# A nanobody against a bacterial RidA family protein

Target sequence: MSKQQIIAKNGPKPGGAYSPGLRVGDFIFVSGQTPTDPATGKIVGETIEEQTTQTIENLKAILEAGGATLADVVKVSAHLTDLSLFQRYNQVYATYFPDPKPTRTTVGSQLLGFMVEIDAIAYVGKE

Starting nanobody, numbered sequentially rather than by an antibody scheme: QVQLVESGGGLVQAGGSLRLSCAASGSSFSILFTGWYRQAPGKQRELVAVILATGIPTYADSVEGRSTISSDNAKNTVYLQLSSLKPEDTAVYYCNAMVRLLDPSNRVKKYWGQGTQVTVSS

The predicted pose of the binder on its target:
């Protein structure tokens, strides 16, 4: 199987040596998204609520450019700079993912000037 | 375009109460959440409370037990009830909302109100 790059028209552009999304067979891999406004390249928001919202909107934009939705996500990896923010992050997160929820790991991490980073894997097969 | 208008600020004696309102208007948007912030002179702006469109609230430690945030979705209005006010609660109170624009961009955007002054006298 070949790798097919996914770049969203109105979503985040690659900022380095990575693809925003890749499709391989029935899977879509979405690179770690940050709370970056795709139009300006700036970090959006001062709170975990604002940053989680923009981050998941960026994931959604890449998935949609690949022909998928958040409902197709089967795995989420989330990184927070401060795990005391977990409940507030999770309350926003829960508004985006329908049942059945994706599998998820959330961990504490040092991040590059923002509070949250999230990657995802989607499955678009018809098995 | 979305506009946010705060109201309900004013002068109050310590121990008193105020209800602040944040009314959103405009066309073709939905609100994801609304927050209240405050900024005292010479200090950084700080979060007071947030309410999600689902009605779930979060409060900053400084106001927990002394504030209630609520929403009236039919009126696109969020309220912040402040009670047991102290002189240190004196600040300009701002609301903001994170909204989804229902235009072809389908983007999320943050809007701020212009603020309402709360002054608590001792």

All structures were modelled, and all effects on binding were predicted from them rather than measured.

## Round 1: I56S and K110R

The binder's I56, in CDR2, rested against target Q91, while K110, in CDR3, formed a salt bridge with target E50. With I56S and K110R, the binder was expected to bind about as tightly, so the start remained the working design. R110 kept the bridge and reached target G45, but S56 found no lasting partner. A gain and a loss may have cancelled.

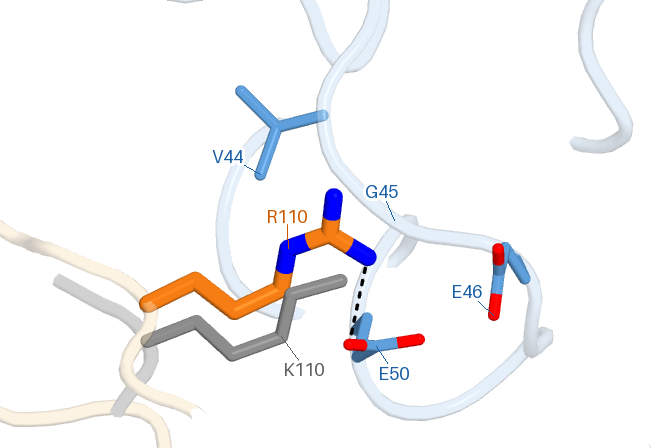
K110R near target V44, G45, E46 and E50, with the old side chain gray, the new one orange and the target blue. Each close-up shows one of several predicted models, with close polar atoms joined by dashes; the text follows the consensus of the predictions, so the two can differ.

## Round 2: L101F and K110R

L101, in CDR3, had no stable contact with the target, whereas K110 paired with target E50. In predicted binding, the L101F/K110R variant was essentially unchanged, and it was set aside. Arginine again met target G45 and E50, while F101 added no contact.

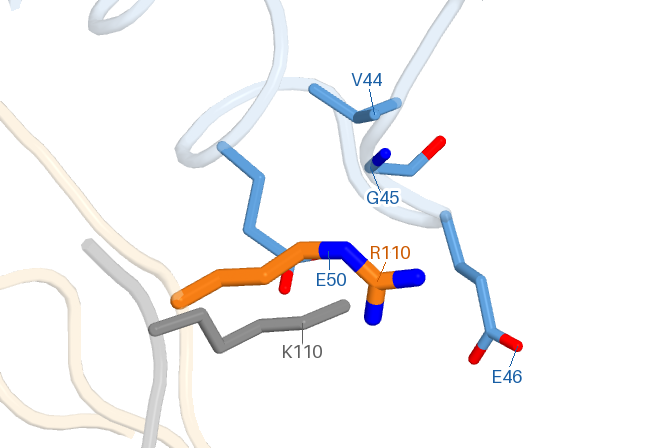
K110R beside target V44, G45, E46 and E50.

## Round 3: L32M and R100H

L32, in CDR1, grazed target T53 and Y96. R100, in CDR3, formed a salt bridge with target E57, close to the like-charged K60. Against the working design, L32M and R100H sharply lowered predicted affinity and were dropped. No reliable pose emerged. Histidine, shorter and mostly neutral, probably could not sustain the bridge, though M32 may have contributed.

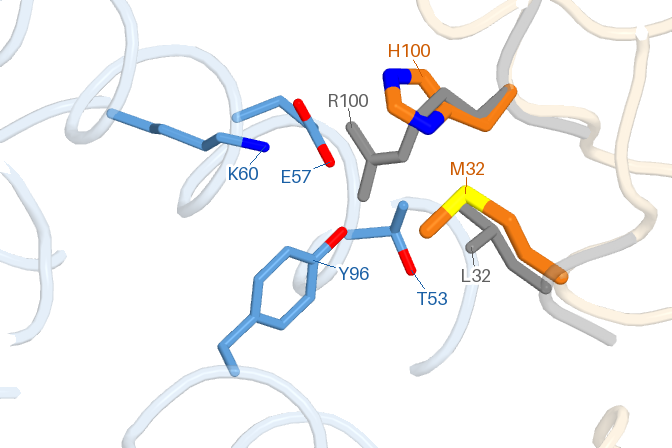
L32M and R100H with target T53, E57, K60 and Y96.

## Round 4: M98K and K110N

In CDR3, M98 lay against target E50 and T53, and K110 bridged to E50. In the model, M98K with K110N seemed neutral for binding, and neither was kept. N110 still touched target E50 without the charge pairing, while K98 hydrogen-bonded to target Q54 and the E50 backbone. These bonds, with a new one from binder Y37 to target E49, may have offset the lost bridge.

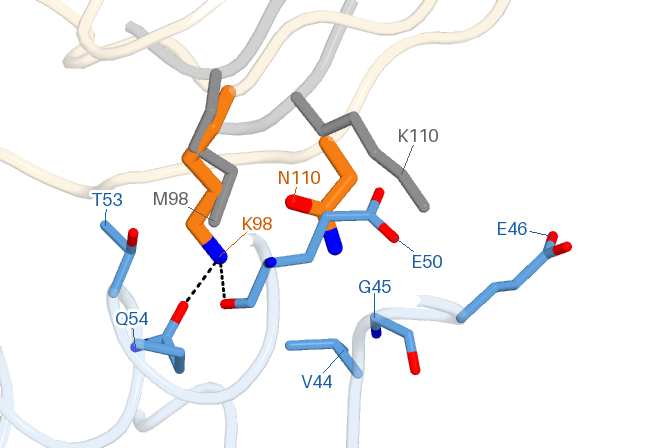
M98K and K110N among target V44, G45, E46, E50, T53 and Q54.

## Round 5: L52E and N106L

L52, in CDR2, sat against Q91 and V92 on a target helix, and N106, in CDR3, brushed target E57 and K60. After L52E and N106L, the binder was predicted to bind far more loosely, and both were discarded. The pose was uncertain. A carboxylate beside a nonpolar valine is a plausible cause, but neither replacement was tested alone.

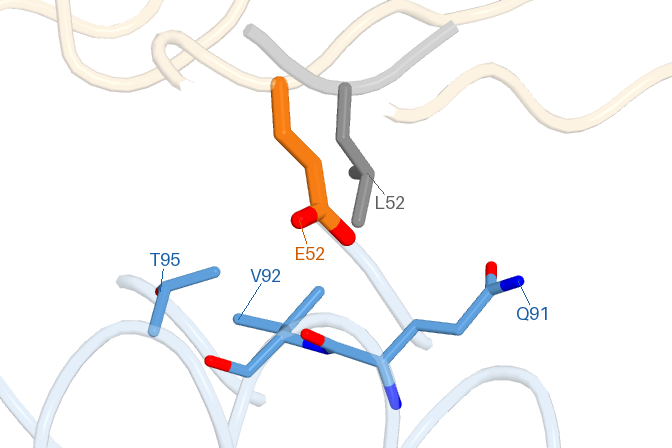
L52E near target Q91, V92 and T95.

## Round 6: L52Y and V108Y

L52 contacted target Q91 and V92, while V108, in CDR3, lay against target T53 and E57. With L52Y and V108Y, the binder was expected to bind much less tightly, so the working design stood. The model gave no dependable pose, and either large ring could have crowded the interface.

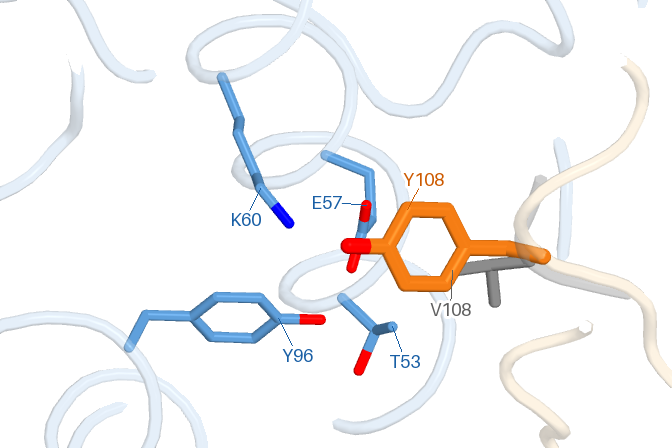
V108Y laid onto the earlier design's pose, with target T53, E57, K60 and Y96.

## Round 7: L101F

This round changed only L101, which had no steady partner on the target. Predicted binding of the L101F variant was impaired, and it was rejected. Its pose was unresolved, and the contacts do not explain the loss. An effect on the shape of CDR3 is possible.

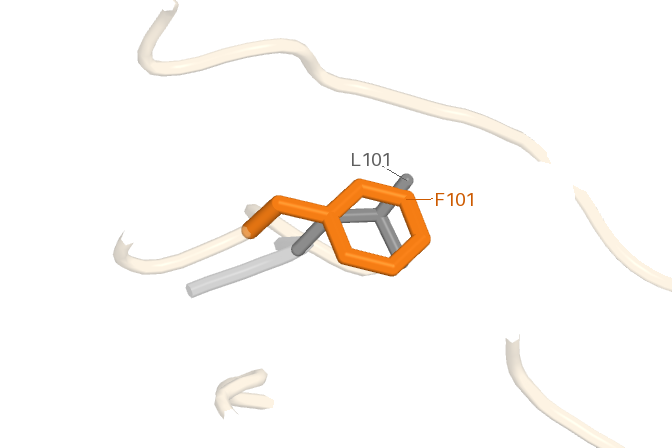
L101F, with no target residue close enough to be drawn.

## Round 8: N106Y and K110D

N106 lightly touched target E57 and K60, and K110 paired with target E50. Relative to the working design, N106Y and K110D greatly lowered predicted affinity and were not retained. No trustworthy pose was found. Aspartate would probably turn attraction to target E50 into repulsion, although the share of Y106 is unknown.

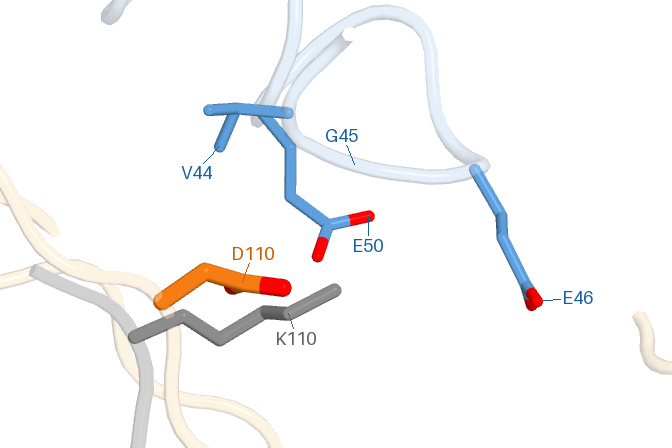
K110D near target V44, G45, E46 and E50.

## Round 9: V50N

The binder's V50, in CDR2, leaned on target E49. V50N appeared to make little difference to computed binding, and valine stayed. N50 only skimmed target T47 and E49, suggesting that close packing here contributed little.

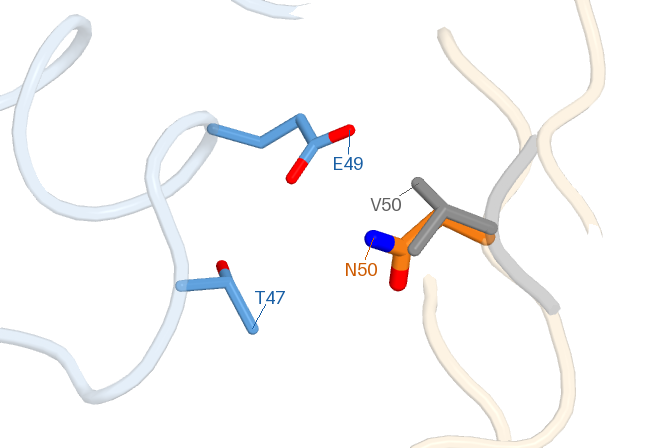
V50N beside target T47 and E49.

## Round 10: F33P and R100E

F33, in CDR1, covered target E49 and E50, while R100 bridged to target E57. After F33P and R100E, the binder was predicted to bind more loosely, and the pair was dropped. The pose could not be established. E100 would face a like charge in target E57, and proline might also have distorted CDR1.

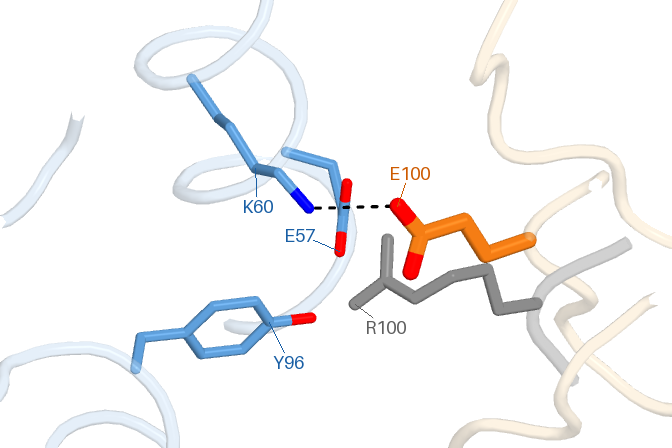
R100E with target E57, K60 and Y96.

## Round 11: R100I

R100, the partner of target E57, was now replaced alone. With R100I, the binder was expected to bind less tightly, so arginine remained. I100 made only glancing contact with E57, and new packing of binder L32 on target T53 did not compensate. The salt bridge was apparently worth more than any repulsion from target K60, consistent with rounds 3 and 10.

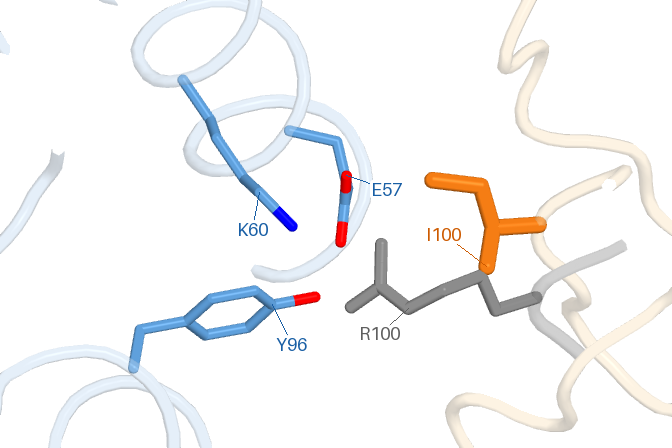
R100I with target E57, K60 and Y96.

## Round 12: F33L and L52F

F33 lay over target E49 and E50, and L52 over target Q91 and V92. The F33L/L52F variant was about unchanged in predicted binding and was not adopted. L33 met target T53, while F52 contacted target E49 and V92. Binder L32 and T54 gained packing as I56 and T58 lost theirs, which suggests an even trade. A ring could therefore fit at position 52, at least alongside L33.

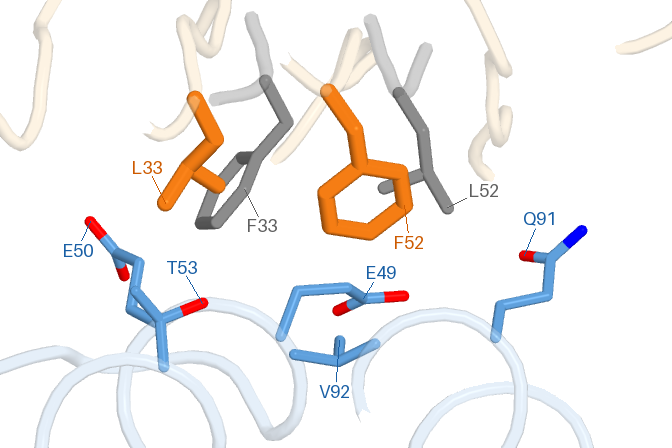
L52F and F33L among target E49, E50, T53, Q91 and V92.

## Round 13: K110R

K110, salt-bridged to target E50, was replaced by arginine with no other change. Against the working design, K110R greatly raised predicted affinity, and this variant became the working design. R110 kept the bridge and lay against V44 and G45 in a target loop. Its broad guanidinium group probably supplied packing that lysine lacked. The accompanying replacements in rounds 1 and 2, where the V44 contact was absent, may have masked this benefit.

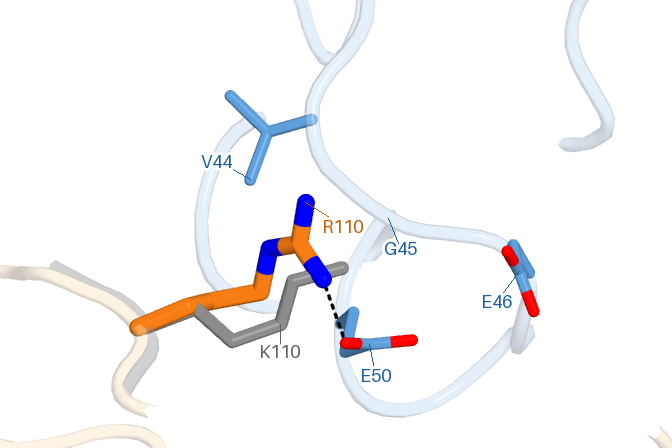
K110R beside target V44, G45, E46 and E50.

## Round 14: L32F and F33S

L32 grazed target T53 and Y96, while F33 now contacted target E49, E50 and T53. In the model, L32F with F33S seemed to hurt binding severely, and both were discarded. With no settled pose, added bulk at position 32 could not be separated from the change at 33.

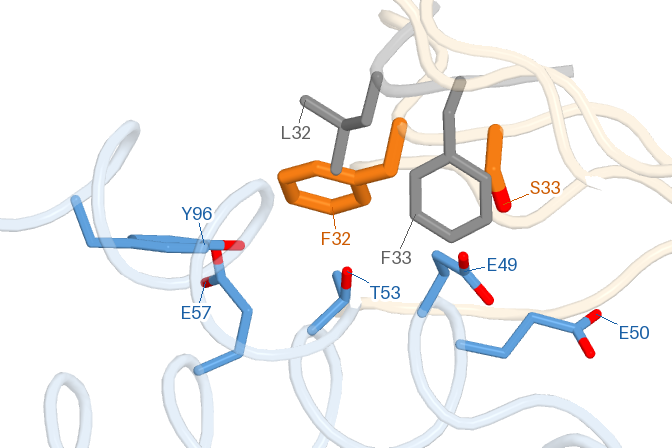
F33S and L32F with target E49, E50, T53, E57 and Y96.

## Round 15: L52K and N96D

In the working design, L52 rested on target Q91, and N96, in CDR3, just reached target E50. After L52K and N96D, the binder was predicted to bind far more loosely, and neither was kept. It took a different pose, with K52 against target T95 and hydrogen-bonded to its backbone, and D96 without a stable partner. Repulsion between D96 and target E50, or a charge at position 52, may have displaced it.

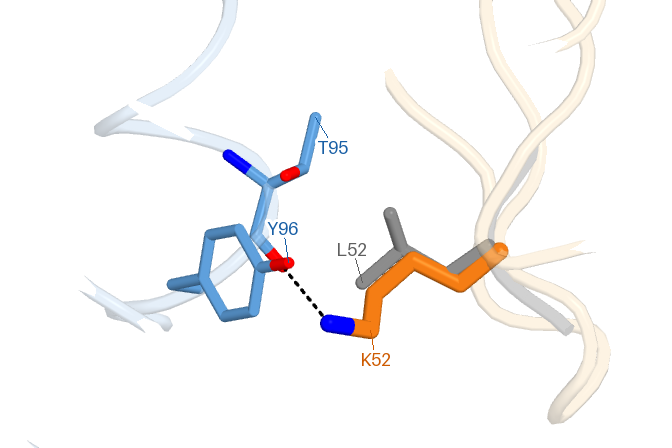
L52K with target T95 and Y96, the old binder laid onto the new pose.

## Round 16: L52M and I56S

Both L52 and I56 lay against target Q91. With L52M and I56S, the binder was expected to bind more tightly, and both joined R110 in the working design. M52 packed against target V92 and T95, and S56 hydrogen-bonded to Q91. Binder Y37 and N96 gained hydrogen bonds to target E49 and E50 respectively, and binder L47 took over from T58 at target R88. Flexible, nonpolar methionine may have fitted the helix surface better, but credit belongs to the pair.

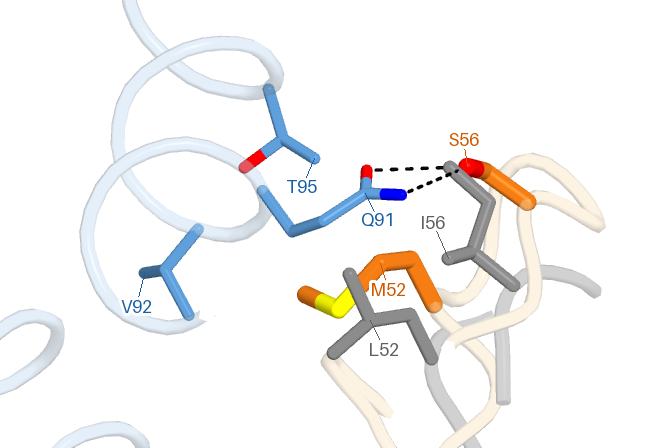
L52M and I56S beside target Q91, V92 and T95.

## Round 17: F33G and R110Y

F33 covered target E49 and E50, while R110 touched target G45 and bridged to E50. Predicted binding of the F33G/R110Y variant was improved, and it became the working design. G33 had no steady contact, but Y110 lay against target E50 and T53 and hydrogen-bonded to the side chain and backbone of target Q54. Binder M98 gained contact with target E49, and W112 moved from target E50 to E46. Removing the ring at position 33 may have allowed this repacking, though neither replacement was isolated.

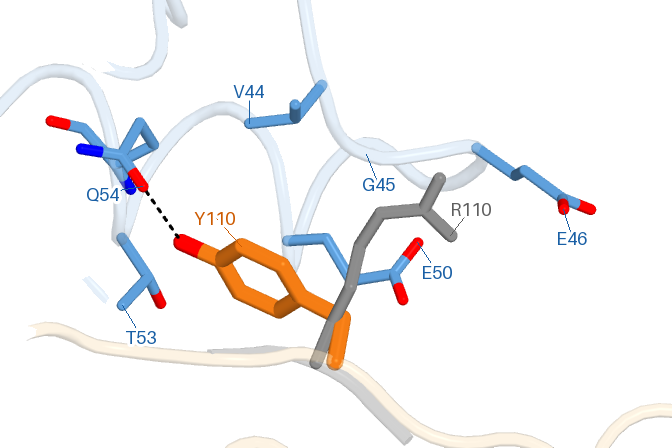
R110Y among target V44, G45, E46, E50, T53 and Q54.

## Round 18: P57I and Y110R

The binder's P57, in CDR2, brushed target Q91, and Y110 engaged target E50, T53 and Q54. Compared with the working design, P57I and Y110R sharply lowered predicted affinity and were rejected. I57 found no stable partner. R110 recovered target V44 and the E50 bridge, but the pose shifted, breaking the bonds from binder R45 to target E46 and from Y37 to target E49. Arginine may suit position 110 less well alongside G33, or losing proline may have loosened CDR2.

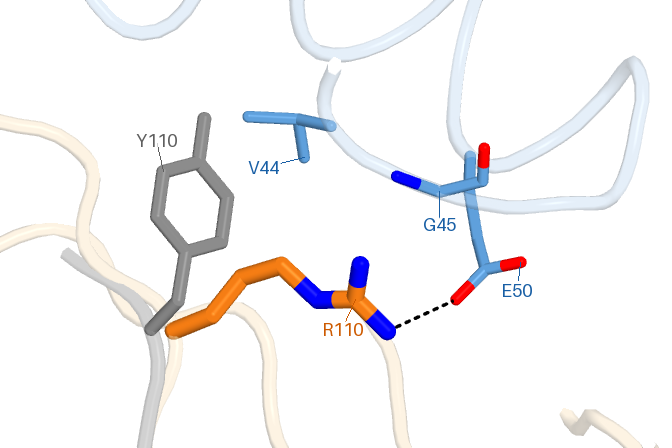
Y110R with target V44, G45 and E50, the old binder laid onto the new pose.

## The final design

The best design came from round 17 and differed from the start by F33G, L52M, I56S and K110Y. It had a confidently modelled interface and was predicted to bind far better than the start.

Final sequence: QVQLVESGGGLVQAGGSLRLSCAASGSSFSILGTGWYRQAPGKQRELVAVIMATGSPTYADSVEGRSTISSDNAKNTVYLQLSSLKPEDTAVYYCNAMVRLLDPSNRVKYYWGQGTQVTVSS

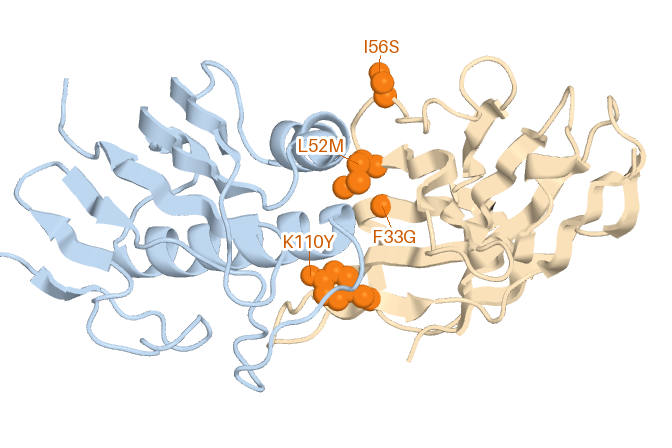
The final complex, with the target pale blue, the binder pale orange and side chains that differ from the start as orange spheres.

## What the predictions favor

The target offered an acidic helix face running from E49 to E57. Here the predictions favor arginine at binder position 100, paired with target E57. At position 110 they favor a large side chain that both packs and makes polar bonds: arginine with F33, or tyrosine reaching target Q54 with G33. Binder Y37, N96, M98 and V108 completed the contacts on this face.

On the helix bearing target Q91, V92 and T95, the predictions favor flexible, nonpolar M52 together with small, polar S56. Binder R45 and R107 formed salt bridges with target loop residues E46 and D37 respectively in the final model, though neither was varied.

The predictions argue against giving up R100 or introducing F101. More tentatively, since these replacements came in pairs, they also disfavor acidic residues at binder positions 96, 100 and 110, and either charge at position 52.